Side-chain edits in a minibinder against a KTSC domain-containing protein

The starting design was a 92-residue minibinder that laid one strand alongside a strand of its target, a KTSC domain-containing protein from Actinomycetes, and set two helices against the adjoining target loop.

Target sequence: MDFQDLAVDRERRFSLGRETTTEQFYLSIPVALRLVDAEEYYRLTPEEFSRFREDPEAAGRLADRCRQRLEDPRLLVAPGPERGVG

Starting design: SVDELIEAARDYLEANRERLEGTKDKNGGRDIYLTDRSEDAMLEEIREALEDEDGDLDRVFREFESYVSPELKPFFKEFREFVEELRRELRR

Predicted starting complex, target first:
Amino acid sequence: MDFQDLAVDRERRFSLGRETTTEQFYLSIPVALRLVDAEEYYRLTPEEFSRFREDPEAAGRLADRCRQRLEDPRLLVAPGPERGVG
Amino acid sequence: SVDELIEAARDYLEANRERLEGTKDKNGGRDIYLTDRSEDAMLEEIREALEDEDGDLDRVFREFESYVSPELKPFFKEFREFVEELRRELRR
């Protein structure tokens, strides 16, 4: 998989982008592991992606749900045994 | 001094941060990278291993290597040798 960010919101700590091999849109968040950092990617529909590009507060609310592990069915990549903190 | 060793190791990590960009975790899933936070965490573990009488520097390097795929083995070998050479100089 090859994740390509199209927008970054540093204040709300998320990115929006597209995975280029499947053309899947995503919202991603940074995750802190003990000695490295990682990225978690959550699928979006094309309609959600379009909305979130124009409404960063709505995207930020989804990002907050992702950090609370309330959106795990959207994950494009399974977290490892050491998942880390969003 | 230990402080000088840690600063040299920090400089080494920062100079090589881009070698980790685009790296997948060990199982090929998540993108892995370094930030100021993770560098600080790594360097603190190295400091503790050097300053603690029971410290295990090898354990710190094994944990770091456990996050990334094996194509970065040359980087880890180089970084480990760099830190261990500085450690030997500190103990002179």

Binder residues D31 and Y33 paired through their backbones with target E39 and D37, while the binder's second and third helices flanked the target loop from L33 to V36. All structures and changes in binding described here were computed, and none was confirmed by measurement.

The first variant combined K26R, in a binder loop, with R59E, in the third helix; neither original residue touched the target consistently. The pair was predicted to strengthen binding and was carried forward. The new residues made no steady contact either, although binder A41 now met target L35 and binder F64 left target V36. The contacts did not explain the gain, and neither edit could be credited alone.

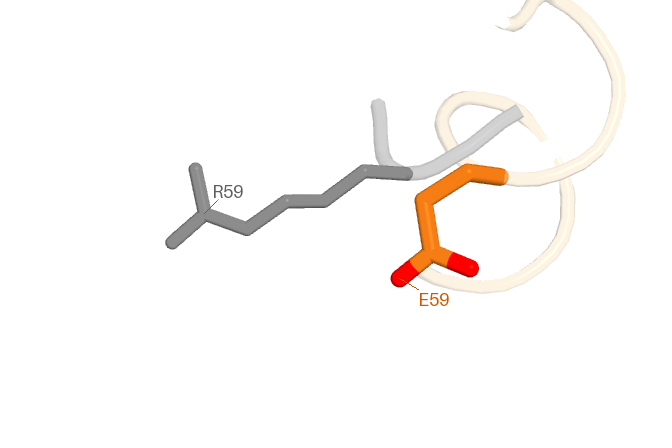
R59E, with no target residue close enough to draw; close-ups show old side chains in gray, new ones in orange and target residues in blue. Each close-up shows one of several predicted models, with close polar atoms joined by dashes; the text follows the consensus of the predictions, so the two can differ.

E45L replaced a second-helix glutamate that formed a salt bridge with target R34. Predicted binding worsened greatly. No reliable bound arrangement emerged, probably because leucine could not offer the arginine a complementary charge.

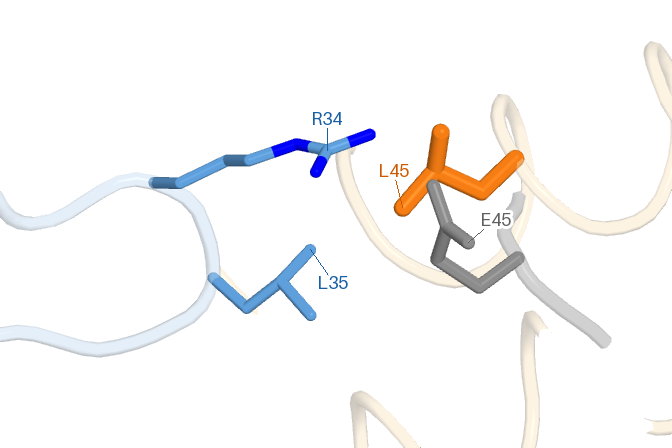
E45L beside target R34 and L35.

In the binder's pairing strand, D31P replaced an aspartate that hydrogen-bonded to and rested against target Y41, while its backbone paired with target E39. This binder was a stronger predicted hit and became the running best. Proline kept the backbone bond and lay against target F3 as well as Y41. Its nonpolar ring may have suited these aromatic residues better than a carboxylate, and may also have stiffened the strand.

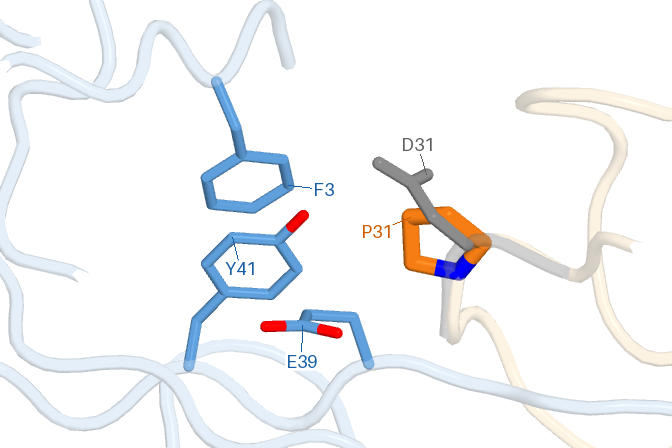
D31P with target F3, E39 and Y41.

R30E changed the neighbouring arginine, which formed a salt bridge with target E40, hydrogen-bonded to the backbone of target E82 and R83, and lay against target A38 and P79. Computed binding strength was far lower than for the running best. Glutamate still touched A38 and P79 but lost the polar bonds and put negative charge near E40, presumably turning attraction into repulsion.

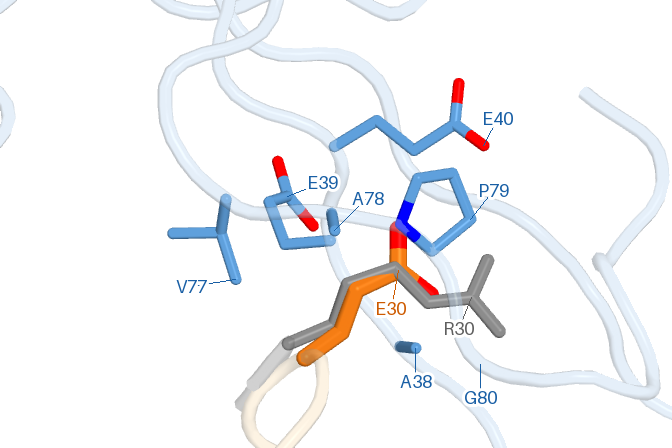
R30E among target residues including A38, E40 and P79.

The next variant joined P31I with Y67E. The proline had contacted target F3 and Y41, while the third-helix tyrosine had covered target L33, L35 and V36 and hydrogen-bonded to target E82. Together the edits were predicted to weaken binding severely. Isoleucine kept only the backbone bond to E39. Glutamate touched target L35 and formed a salt bridge with target R34 but gave up the tyrosine's other partners, and binder T35 lost its backbone bond to target D37. Lost nonpolar contact at either edited position could have been responsible.

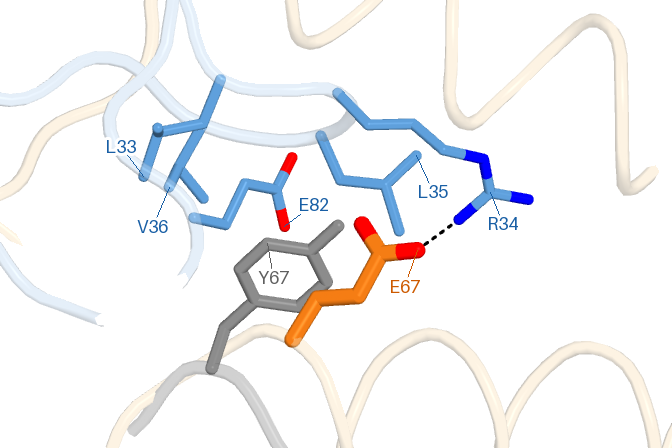
Y67E with target L33 through V36 and E82.

E63I replaced a third-helix glutamate that formed a salt bridge with target R34 and leaned on target L35. The modelled consequence was much poorer binding. The complex could not be placed with confidence, suggesting that a purely nonpolar side chain was inadequate beside R34, even with a leucine nearby.

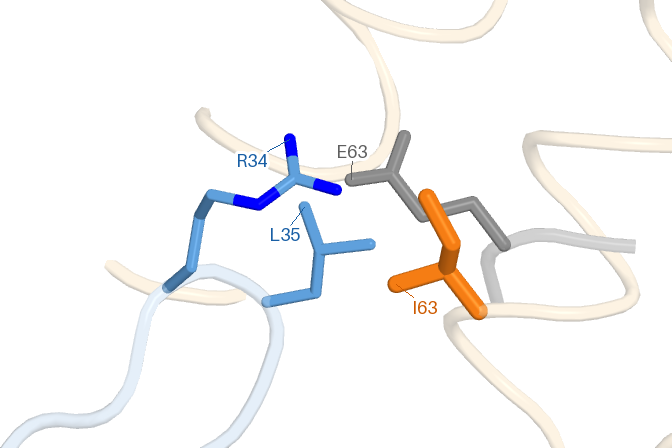
E63I beside target R34 and L35.

I32V shortened a strand residue resting on target V36, and the accompanying Y67K removed the ring spanning target L33, L35, V36 and E82. The resulting binder was a far weaker predicted hit than the running best. Valine still reached V36, whereas lysine made only a salt bridge with E82; binder P31 also lost touch with target F3. Uncovering the nonpolar loop residues was a plausible cause, though this variant could not separate the edits.

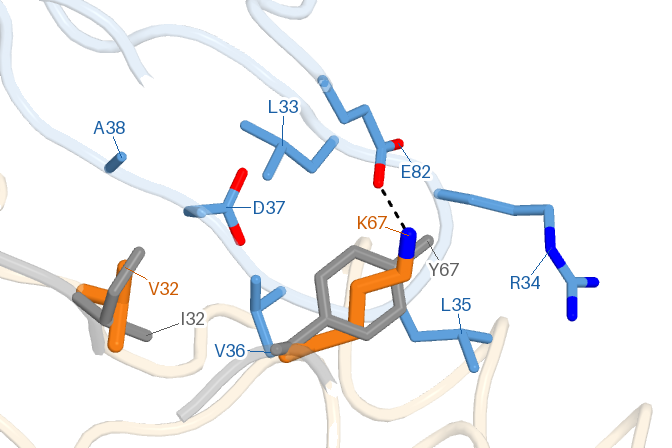
Y67K and I32V with target L33 through A38 and E82.

E63R reversed the charge of the binder glutamate that met target R34 and L35. Binding strength seemed, by prediction, far below that of the running best. No dependable bound structure was obtained, and repulsion between the new arginine and R34 was a likely reason.

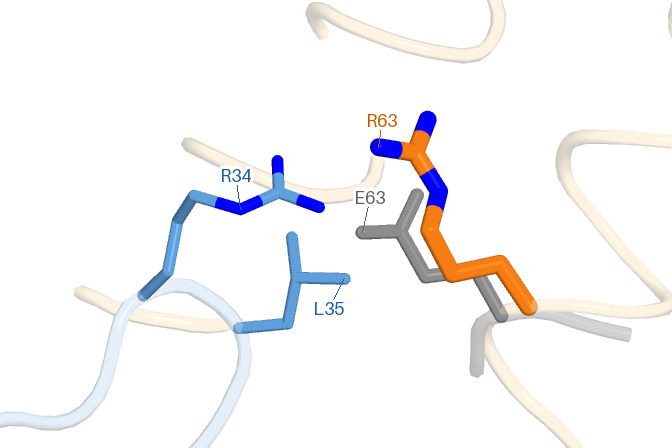
E63R laid onto the earlier design's pose, with target R34 and L35.

In the second helix, S38W replaced a serine that sat against target V36 and hydrogen-bonded to target D37. The edit was predicted to weaken binding sharply. The binder's placement became uncertain; tryptophan was probably too bulky for this spot, and it lacked the hydroxyl that had engaged D37.

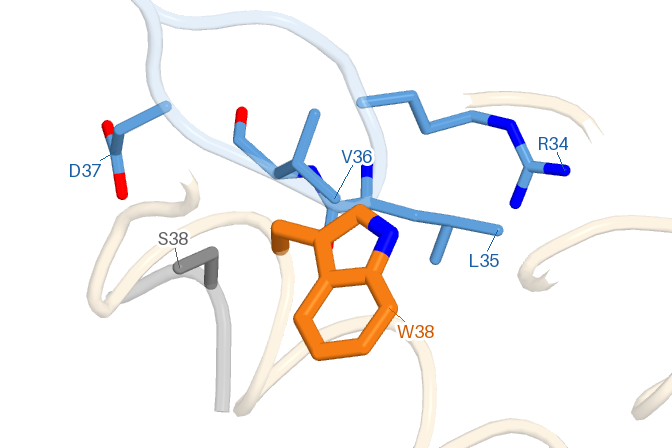
S38W laid onto the earlier design's pose, with target R34 through D37.

F64E replaced a third-helix phenylalanine lying against target L35. Here computed binding deteriorated greatly. No credible complex was found. A charge would be poorly accommodated against leucine, and removing the ring might also have disturbed the binder's own packing.

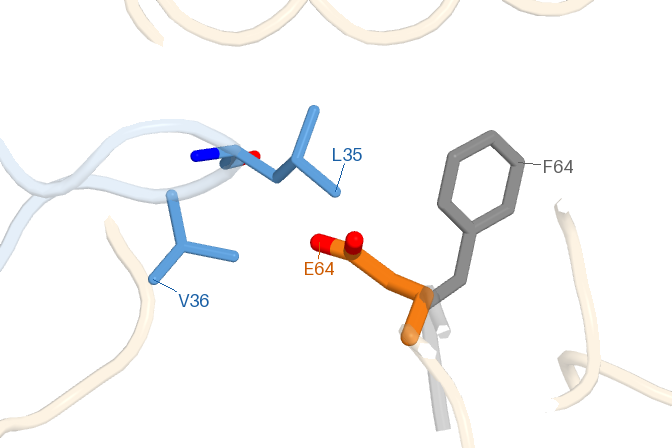
F64E laid onto the earlier design's pose, with target L35 and V36.

G28M added a side chain at a binder loop position that only grazed target A78, P79 and G80. This binder was a much weaker hit in the prediction. Methionine merely brushed target V77, A78 and P79, and binder P31 lost contact with target F3. These small changes hardly explained the result, although the loop may have needed a backbone shape that glycine adopts more easily.

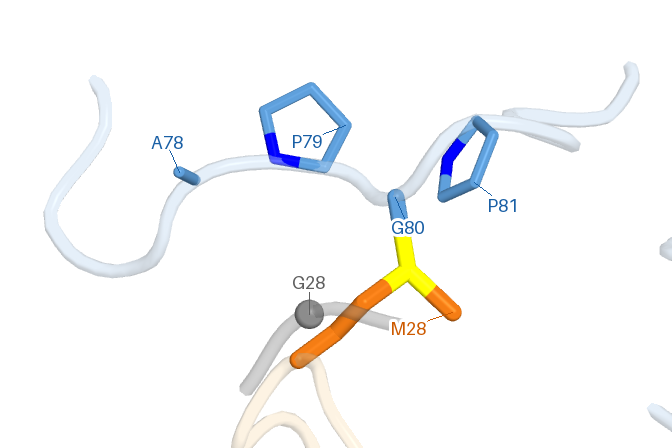
G28M near target A78 through P81.

E48R reversed the charge of a second-helix residue with no lasting target contact. Predicted binding strength was higher than for the running best, and the edit was kept. Arginine likewise made no steady contact, so the interface offered no direct explanation. A more favorable long-range interaction with the acidic target was one possibility.

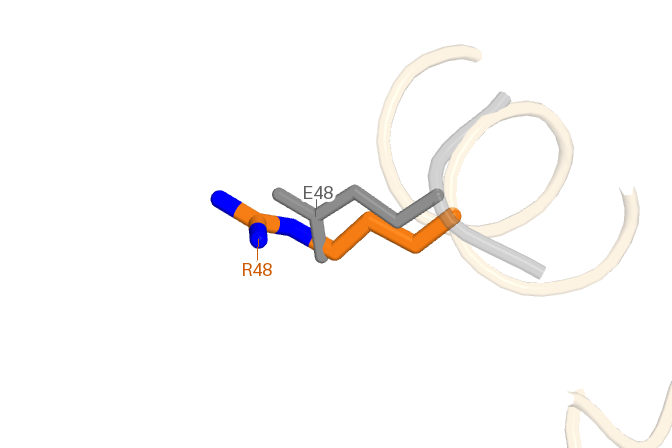
E48R, with no target residue close enough to draw.

I32F enlarged the binder strand residue that rested on target V36. It was predicted to weaken binding markedly. Phenylalanine reached target L33 and A38 as well as V36, but the backbone bond between binder P31 and target E39 disappeared. The ring may have wedged the strands apart, costing more than its extra contacts provided.

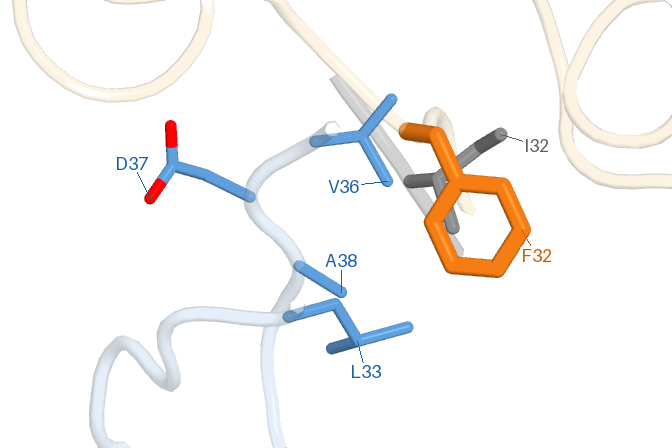
I32F with target L33, V36, D37 and A38.

E63Y put an aromatic residue in place of the glutamate adjoining target R34 and L35. Modelled binding worsened, though less than with isoleucine or arginine. Tyrosine lay against target R34, L35 and E82, hydrogen-bonding to E82 and to the R34 backbone, while binder E59 took up a salt bridge with R34. Binder I32 left target V36, and binder F64 shifted from L35 to V36. The new polar bonds may have partly compensated for the missing glutamate.

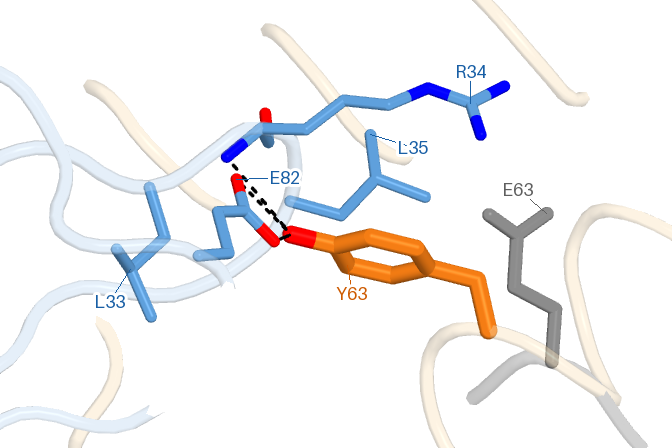
E63Y with target L33, R34, L35 and E82.

E63Y was then combined with F64L, replacing both the glutamate paired with target R34 and the phenylalanine on target L35. This binder was a weaker predicted hit than the running best. The tyrosine and binder E59 behaved as before, but leucine scarcely reached target L35 or V36, and binder Y67 lost contact with both. The smaller side chain evidently did not rescue E63Y.

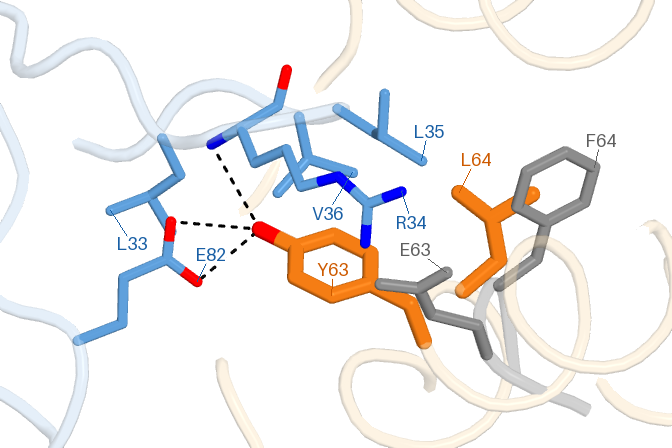
E63Y and F64L with target L33 through V36 and E82.

R30E was tried again, now in the design carrying E48R, where R30 held its earlier partners and also touched target V77. Computed binding strength was far below that of the running best. Glutamate retained contact only with target A38 and again lay near target E40, supporting the inference that this site needed a long, positive hydrogen-bond donor.

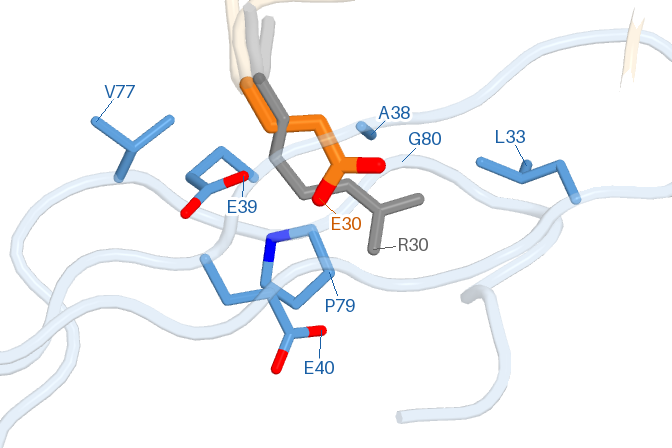
R30E among target residues including A38, E40, V77 and P79.

Y67K, on its own, replaced the tyrosine that covered target L33, L35 and V36 and bonded to target E82. It was predicted to weaken binding greatly. No trustworthy bound arrangement remained. Lysine alone was thus enough for a large loss, and all the variants at this position were consistent with a need for a broad ring over the nonpolar loop.

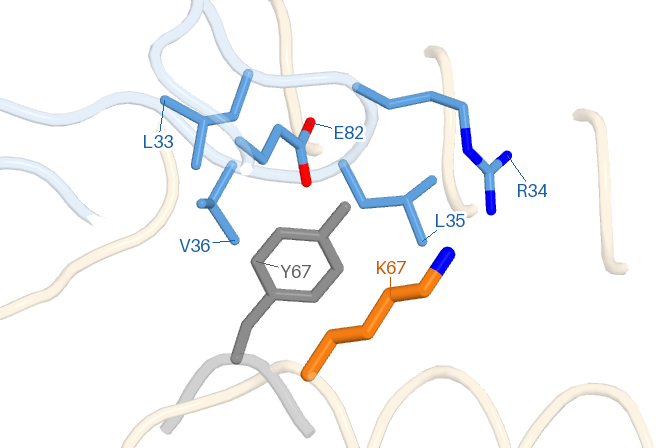
Y67K laid onto the earlier design's pose, with target L33 through V36 and E82.

The best design overall carried K26R, D31P, E48R and R59E. It had a confidently modelled interface and was predicted to bind far better than the starting design.

Final design: SVDELIEAARDYLEANRERLEGTKDRNGGRPIYLTDRSEDAMLEEIRRALEDEDGDLDEVFREFESYVSPELKPFFKEFREFVEELRRELRR

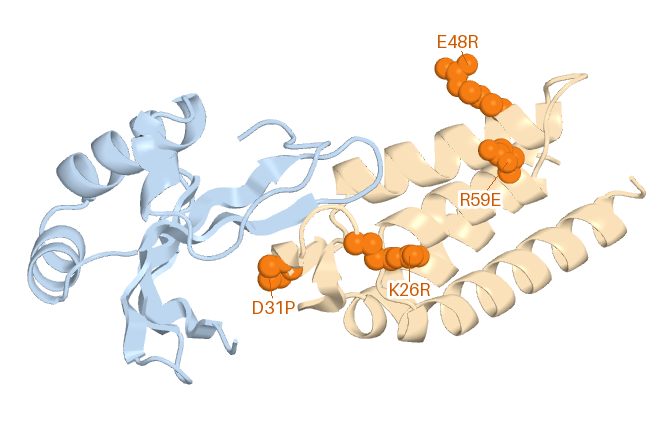
The final complex, with the target in pale blue, the binder in pale orange and side chains differing from the start as orange spheres.

Taken together, the predictions favored a binder strand paired with target D37 and E39, with arginine at binder position 30 to engage target E40 and the backbone of E82 and R83. They favored proline at 31 against target F3 and Y41, and a moderately sized aliphatic residue such as isoleucine at 32 against target V36. Around the target loop, they favored glutamates at binder positions 45 and 63 for R34, a small polar residue at 38 for D37, phenylalanine at 64 for L35, and tyrosine at 67 to cover L33, L35 and V36 while bonding to E82. They disfavored removing or reversing the charges paired with target R34 and E40, placing charged residues at binder positions 64 or 67, and adding bulk at 28, 32 or 38, even where it brought additional contacts.